# Editing a nanobody against an Aquitalea PAAR protein

The target was a PAAR domain-containing protein from Aquitalea.

Target sequence: MSRYAIRQHDSLTGGGEVLDVIPDGPVVEGIGLSFVGGKAKCFRCGQVGTIVADGPRGSVGGLNGYTVALNNDLVMCHCPVPPRLLHSSTAWQVD

Starting nanobody, numbered sequentially along the chain: EVQLVESGGGLVQPGGSLRLSCAASGYTFSSNFMGWYRQAPGKGREFVAAILNDGGTHYADSVKGRFTISRDNSKNTVYLQMNSLRAEDTAVYYCAALNLAVFIFDYWGQGTQVTVSS

The two are predicted to dock like this:
Amino acid sequence: MSRYAIRQHDSLTGGGEVLDVIPDGPVVEGIGLSFVGGKAKCFRCGQVGTIVADGPRGSVGGLNGYTVALNNDLVMCHCPVPPRLLHSSTAWQVD
Amino acid sequence: EVQLVESGGGLVQPGGSLRLSCAASGYTFSSNFMGWYRQAPGKGREFVAAILNDGGTHYADSVKGRFTISRDNSKNTVYLQMNSLRAEDTAVYYCAALNLAVFIFDYWGQGTQVTVSS
Repeated sequence: MSRYAIRQHDSLTGGGEVLDVIPDGPVVEGIGLSFVGGKAKCFRCGQVGTIVADGPRGSVGGLNGYTVALNNDLVMCHCPVPPRLLHSSTAWQVD
Repeated sequence: EVQLVESGGGLVQPGGSLRLSCAASGYTFSSNFMGWYRQAPGKGREFVAAILNDGGTHYADSVKGRFTISRDNSKNTVYLQMNSLRAEDTAVYYCAALNLAVFIFDYWGQGTQVTVSS
């Protein structure tokens, strides 16, 4: 199944914003990629959560020790049902 | 090395309850996220519930209000109380632990079968 890289400012299910970028990492269409273990703000509960990988992911090379966040990764905020990340660009596909 | 062993699966009628247990070894509990996933025949493995190191809990929308995840740190055990079971809850249930170095659920048990049938 194809997965897409998450960039800073990408949204969450229910509303939200990805906050962190990989330091000195790749830029896709002018916006830096985010990573698993990074932070995202959930607009439903108002809290900052942690991005946790979920589902199959292809090989993504080491990016200074960071793993690229992908669409449908979880955000462990304070919501009882964790939101998932939504991509806005299809320019970086991981399979 | 982390080892996870599930127990408590079985056959139950619709509307019934089961309690799953997952015993962990390898001392991962103090700062680890624990969770439950399930896999129905012909489907991918799907997220069910998680309990974080601060005690916060998360559930898939399909189980919220019916399932409760909990943990007993003194026993290195995580539980899944499953109430109001439905046929669509039939699956192999896997306990999972987060690898804190990479924030990926890398550690999995062998699974325990839950069957909800008349």

No binder here was made or tested, and all structures and outcomes are computed predictions.

## Round 1

The edit put leucine in place of the binder's His58, in CDR2. The histidine lay against target Met76, Cys77 and Pro82 and hydrogen-bonded to the backbone of Cys77 and Cys79.

For this edit, the model expected binding to fall, so the starting design remained the parent. The variant could not be placed reliably on the target. Leucine's side chain cannot form hydrogen bonds, which probably cost the binder its hold on the target loop.

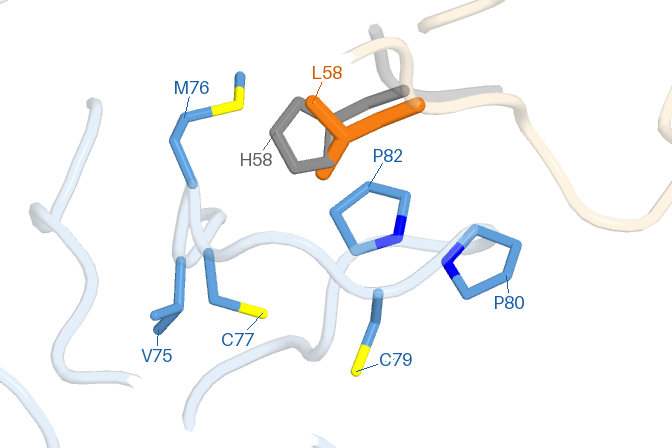
Leucine (orange) in place of binder His58 (gray), with target residues in blue, including Met76, Cys77, Cys79 and Pro82. Throughout, dashed lines are the polar contacts of just the one model drawn; some don't hold up in repeat predictions, and the text doesn't count them.

## Round 2

The binder received aspartate in place of Thr28 in CDR1 and phenylalanine in place of Tyr59 in CDR2. Thr28 had no lasting target contact, while Tyr59 hydrogen-bonded to target Pro80, backbone to backbone.

On this prediction, the pair would make binding stronger, and the variant became the parent. Asp28 also stayed clear of the target, and Phe59 kept the backbone bond, which needs no hydroxyl group. These contacts did not explain the gain, and neither edit could be credited alone.

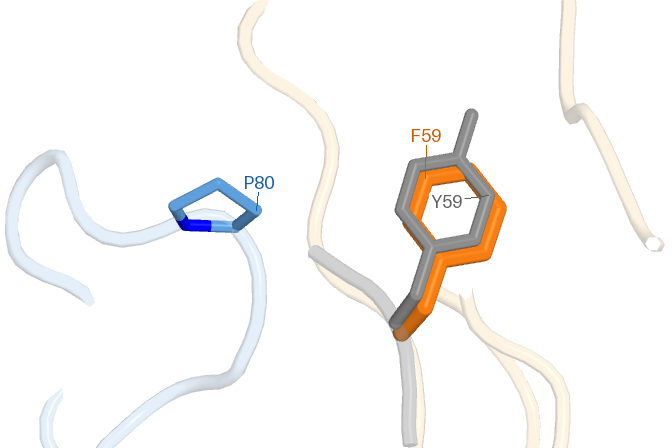
Phenylalanine in place of binder Tyr59, beside target Pro80.

## Round 3

Asparagine went in place of the binder's Ala50 in CDR2, and leucine in place of Phe103 in CDR3. Ala50 only grazed target Met76. Phe103 rested on target Val36, Gly37 and Thr50 and shared a backbone hydrogen bond with Ala53.

The prediction was a large regression from the parent, which was kept. No dependable binding arrangement emerged. Leucine may have covered too little of the ring's patch, or polar asparagine may have suited the methionine's surroundings poorly.

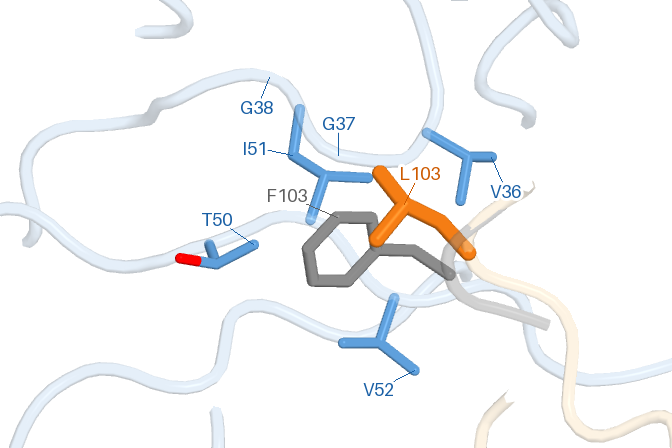
Leucine in place of binder Phe103, overlaid on the parent's pose near target Val36, Gly37 and Thr50.

## Round 4

This round put valine in place of binder His58 and restored tyrosine in place of Phe59. His58 touched target Met76 and Pro82 and bonded to the backbone of Cys77 and Cys79; Phe59 made the backbone bond to Pro80.

Modeling suggested that the binder lost much of its affinity, and both edits were dropped. Its position on the target became uncertain. Short, nonpolar valine was the likelier cause, given round 1, although the tyrosine may have contributed.

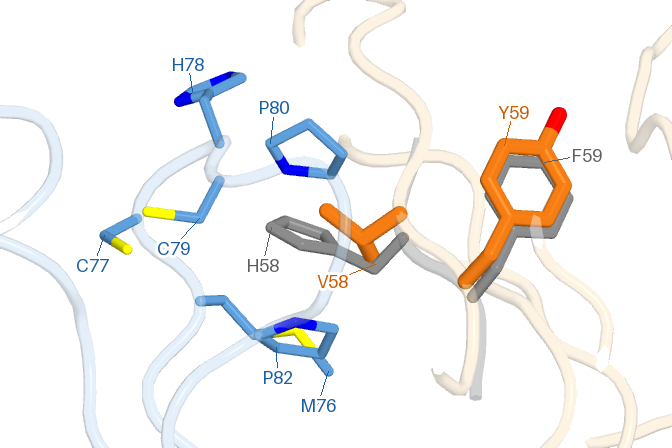
Valine and tyrosine in place of binder His58 and Phe59, near target Met76, Cys77, Cys79 and Pro80.

## Round 5

The edit was tryptophan in place of binder Phe103, whose ring covered target Val36, Gly37 and Thr50.

Carrying tryptophan, the binder was predicted to bind better than the parent, and replaced it. Trp103 kept those neighbors and the backbone bond to target Ala53, while binder Leu52 eased away from target Met76. Glycine has no side chain and can leave room for a flat ring, so the broader indole plausibly covered this patch more fully.

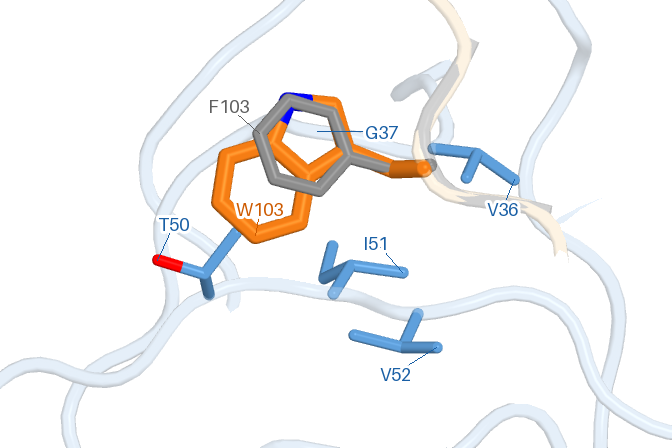
Tryptophan in place of binder Phe103, near target Val36, Gly37, Thr50 and Val52.

## Round 6

The binder took leucine in place of Phe33, a CDR1 residue lying against target Met76, and asparagine in place of Phe59, the backbone partner of target Pro80.

Together, the edits decreased its computed affinity, and the parent stood. Leu33 had no persistent target contact, although binder Phe47, in the framework, now reached Met76. Asn59 kept the backbone bond. Lost packing at position 33 may have mattered, but its effect could not be separated from that of removing the ring at 59.

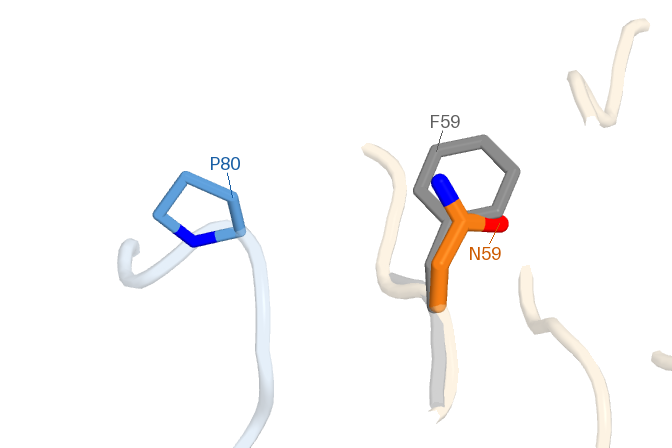
Asparagine in place of binder Phe59, beside target Pro80.

## Round 7

Leucine in place of binder His58 was paired with valine in place of Trp103. The histidine bonded to the target backbone at Cys77 and Cys79, and the tryptophan covered target Val36, Gly37 and Thr50.

For this pair, the model expected binding to fall sharply, and the parent was retained. No trustworthy complex was found. Leucine had already been unfavorable alone, and shrinking the indole to valine probably weakened another part of the interface.

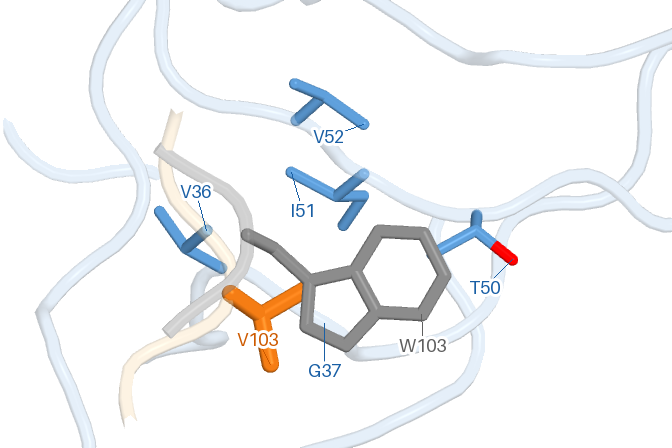
Valine in place of binder Trp103, near target Val36, Gly37 and Thr50.

## Round 8

Tryptophan went in place of binder Phe59, which met target Pro80 through its backbone.

On this prediction, the edit would leave binding about the same, so the parent kept phenylalanine. Trp59 preserved the backbone bond and also leaned on Pro80. Binder Phe47 gained contact with target Met76, but binder His58 lost its hydrogen bond to target Cys77. The gains and the loss may have cancelled.

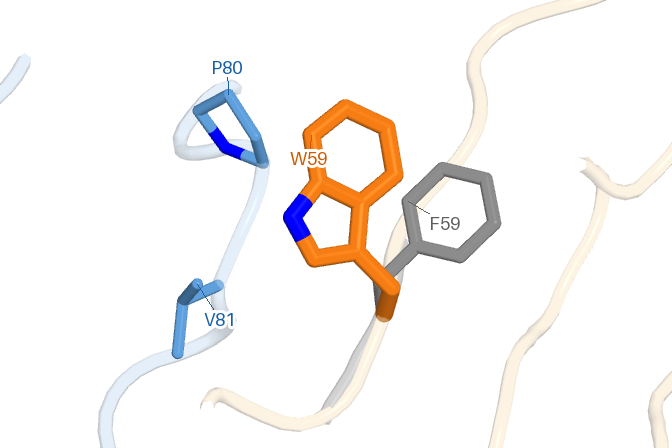
Tryptophan in place of binder Phe59, beside target Pro80 and Val81.

## Round 9

Leucine in place of binder His58 was tried alone again, now alongside the parent's Asp28, Phe59 and Trp103. The histidine still touched target Met76 and Pro82 and bonded to the backbone of Cys77 and Cys79.

The computed result was a large regression from the parent, and the edit was discarded. The variant again lacked a reliable placement, suggesting that the accepted edits could not make up for the histidine's interactions.

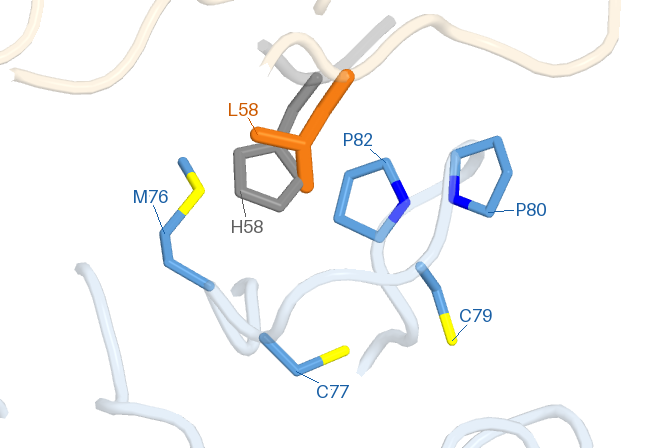
Leucine in place of binder His58, near target Met76, Cys77, Cys79 and Pro82.

## Round 10

The binder received asparagine in place of His58 and isoleucine in place of Val102 in CDR3. His58 held the target backbone at Cys77 and Cys79, whereas Val102 merely brushed target Val36.

Modeling suggested a steep loss of affinity, leaving the parent unchanged. The new contacts were too uncertain to read. Asparagine can form hydrogen bonds but may have lacked histidine's reach and ring shape; a contribution from the isoleucine could not be excluded.

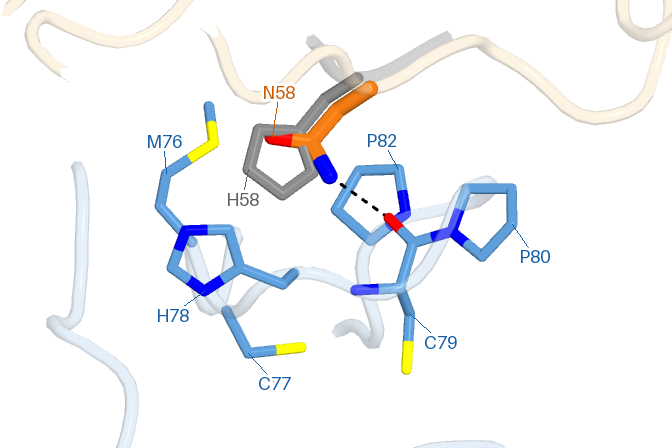
Asparagine in place of binder His58, near target Met76, Cys77, Cys79 and Pro82.

## Round 11

This round combined leucine in place of binder Phe33, which touched target Met76, with isoleucine in place of Phe59, which bonded to target Pro80.

Carrying both, the binder was predicted to bind worse than the parent and was set aside. Leu33 reached Met76 this time and Ile59 kept the backbone bond, but binder Asp61 lost contact with target Val81. Both Leu33 variants had thus fared worse, with or without the Met76 contact, so losing it could not be their shared explanation.

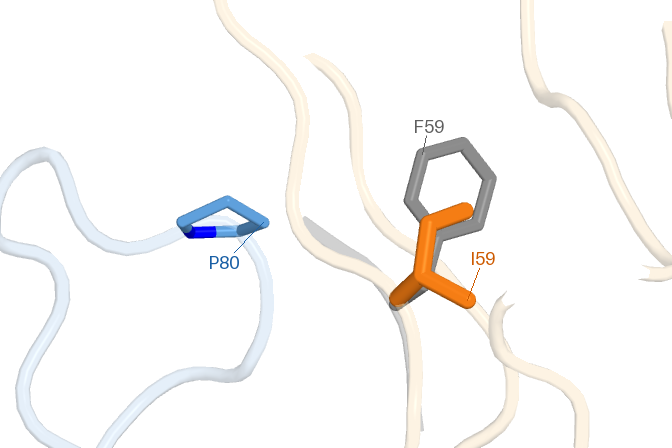
Isoleucine in place of binder Phe59, beside target Pro80.

## Round 12

Isoleucine went in place of binder Gly56 in CDR2, and serine in place of Val102. Gly56 had no consistent target contact, and Val102 only skimmed target Val36.

The edits increased the binder's predicted affinity, and both passed into the parent. Ile56 now rested against target His78, while Ser102 remained marginal at Val36. The added nonpolar surface against the histidine ring was the likelier source of the gain, though neither edit was tried alone.

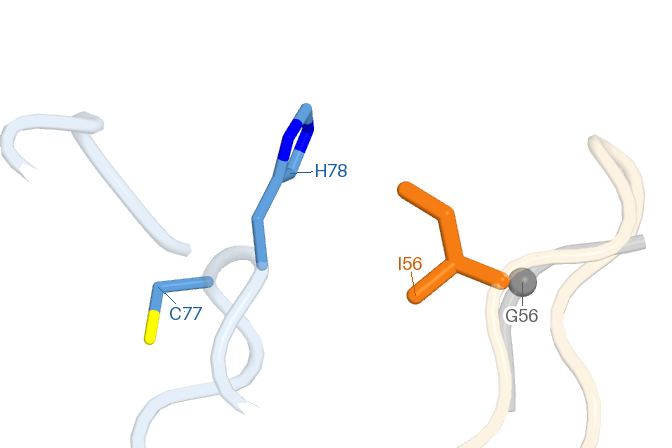
Isoleucine in place of binder Gly56, near target Cys77 and His78.

## Round 13

The binder took phenylalanine in place of both Leu52 in CDR2 and Leu98 in CDR3. These leucines lightly touched target Met76 and Val52, respectively.

For these edits, the model expected binding to fall steeply, and neither was kept. No convincing bound structure emerged. Either ring may have crowded the interface or disturbed the binder's own packing.

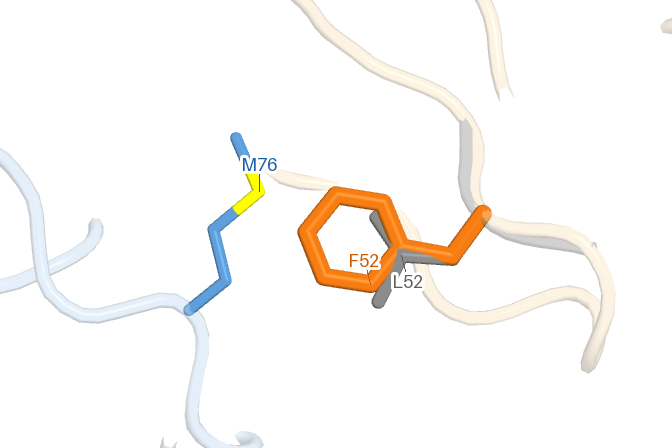
Phenylalanine in place of binder Leu52, overlaid on the parent's pose beside target Met76.

## Round 14

Isoleucine in place of binder Phe59 came with leucine in place of Ile104 in CDR3. Phe59 bonded to the backbone of target Pro80, and Ile104 lay against target Ala53.

On this prediction, the pair would make binding much weaker, so the parent stayed. Both new residues kept the old contacts, which left the loss unexplained. Isoleucine branches closer to the backbone than leucine or phenylalanine, so either exchange might have altered the local conformation.

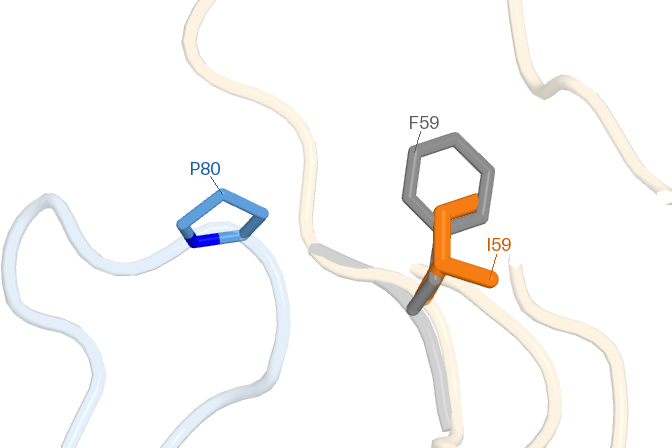
Isoleucine in place of binder Phe59, next to target Pro80.

## Round 15

The binder received isoleucine in place of Phe33, which touched target Met76, and proline in place of Asn53, a CDR2 residue without a stable target contact.

The prediction was an improvement on the parent, and both edits were carried forward. Ile33 still met Met76 and Pro53 remained uninvolved, so the contacts offered no clear reason. Proline may have stiffened CDR2, or isoleucine may have fitted the methionine better.

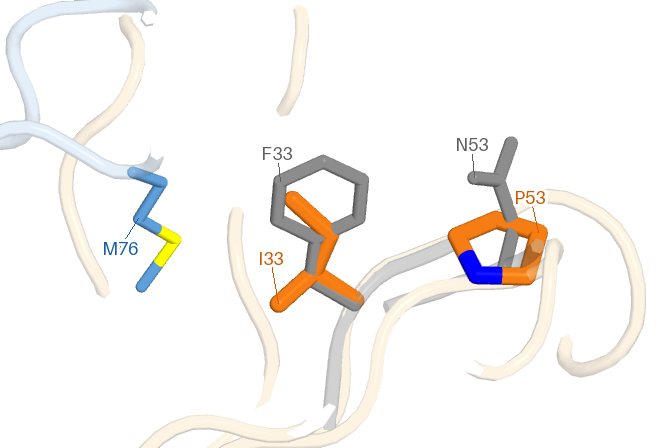
Isoleucine and proline in place of binder Phe33 and Asn53, with target Met76.

## Round 16

Arginine went in place of binder His58, and phenylalanine in place of Leu98. His58 bonded to the backbone of target Cys77 and Cys79, and Leu98 grazed target Val52.

Modeling suggested that the binder lost a great deal of affinity, and the parent was kept. The variant had no well-defined placement. Arginine donates hydrogen bonds but was perhaps too long for the site, while Phe98 had also appeared in the loss of round 13.

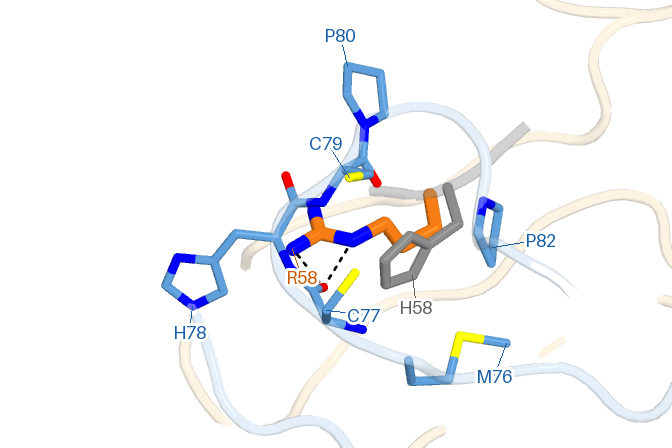
Arginine in place of binder His58, near target Met76, Cys77, Cys79 and Pro82.

## Round 17

The edits were isoleucine in place of binder Leu52 and asparagine in place of Leu98. The leucines made only glancing contact with target Met76 and Val52, respectively.

Carrying these edits, the binder was predicted to bind far worse than the parent, which remained. Its interface could not be modeled with confidence. Together with round 13, this suggested that at least one leucine helped shape the binder's loops.

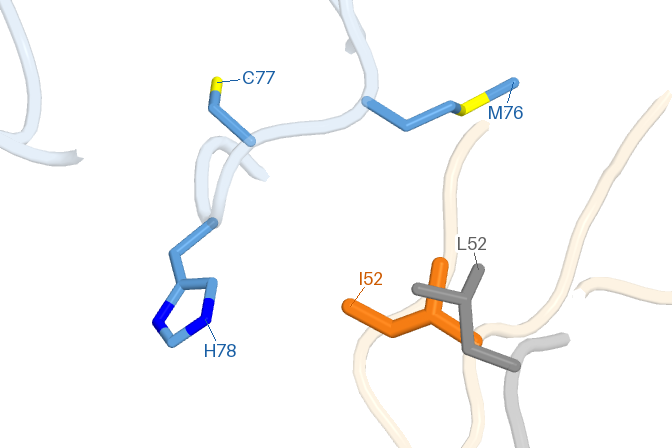
Isoleucine in place of binder Leu52, near target Met76, Cys77 and His78.

## What the predictions favor

The best design came from round 15 and carried Asp28, Ile33, Pro53, Ile56, Phe59, Ser102 and Trp103. It was predicted to bind far better than the starting nanobody, with a confidently modeled interface.

Final sequence: EVQLVESGGGLVQPGGSLRLSCAASGYDFSSNIMGWYRQAPGKGREFVAAILPDGITHFADSVKGRFTISRDNSKNTVYLQMNSLRAEDTAVYYCAALNLASWIFDYWGQGTQVTVSS

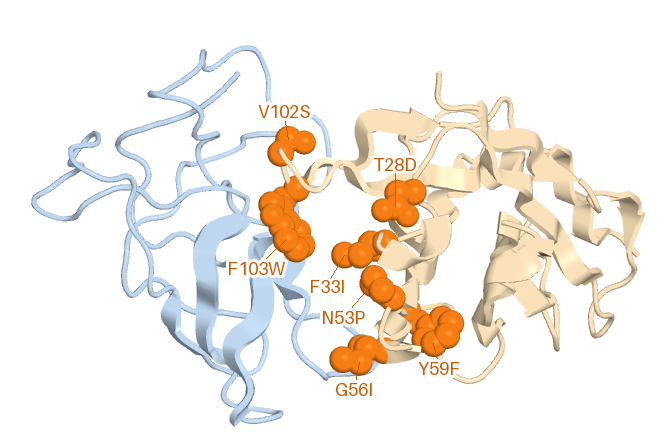
The final complex, with the target pale blue, the binder pale orange and side chains that differ from the start as orange spheres.

Along the target loop from Cys77 to Pro82, the predictions favor histidine at binder position 58, where a compact ring combines packing with hydrogen bonds to the target backbone. Binder Ile56 adds nonpolar contact with target His78. Position 59 bonds through its backbone, and phenylalanine and tryptophan served about equally there.

Over target Val36, Gly37 and Thr50, they favor a broad aromatic residue at binder position 103, with tryptophan ahead of phenylalanine. The binder's nonpolar Ile33, Phe47, Ile104 and Phe105 together cover target Val52, Ala53, Leu74, Met76 and Pro82. In the unedited framework, Tyr37 hydrogen-bonds to target Asp54, and Asp61 and Lys64 touch target Val81.

The predictions argue most directly against replacing binder His58. On the weaker evidence of paired edits, they also disfavor smaller aliphatic residues at 103, leucine at 33 or 104, isoleucine or asparagine at 59, and changes to Leu52 and Leu98, however slight their contact with the target.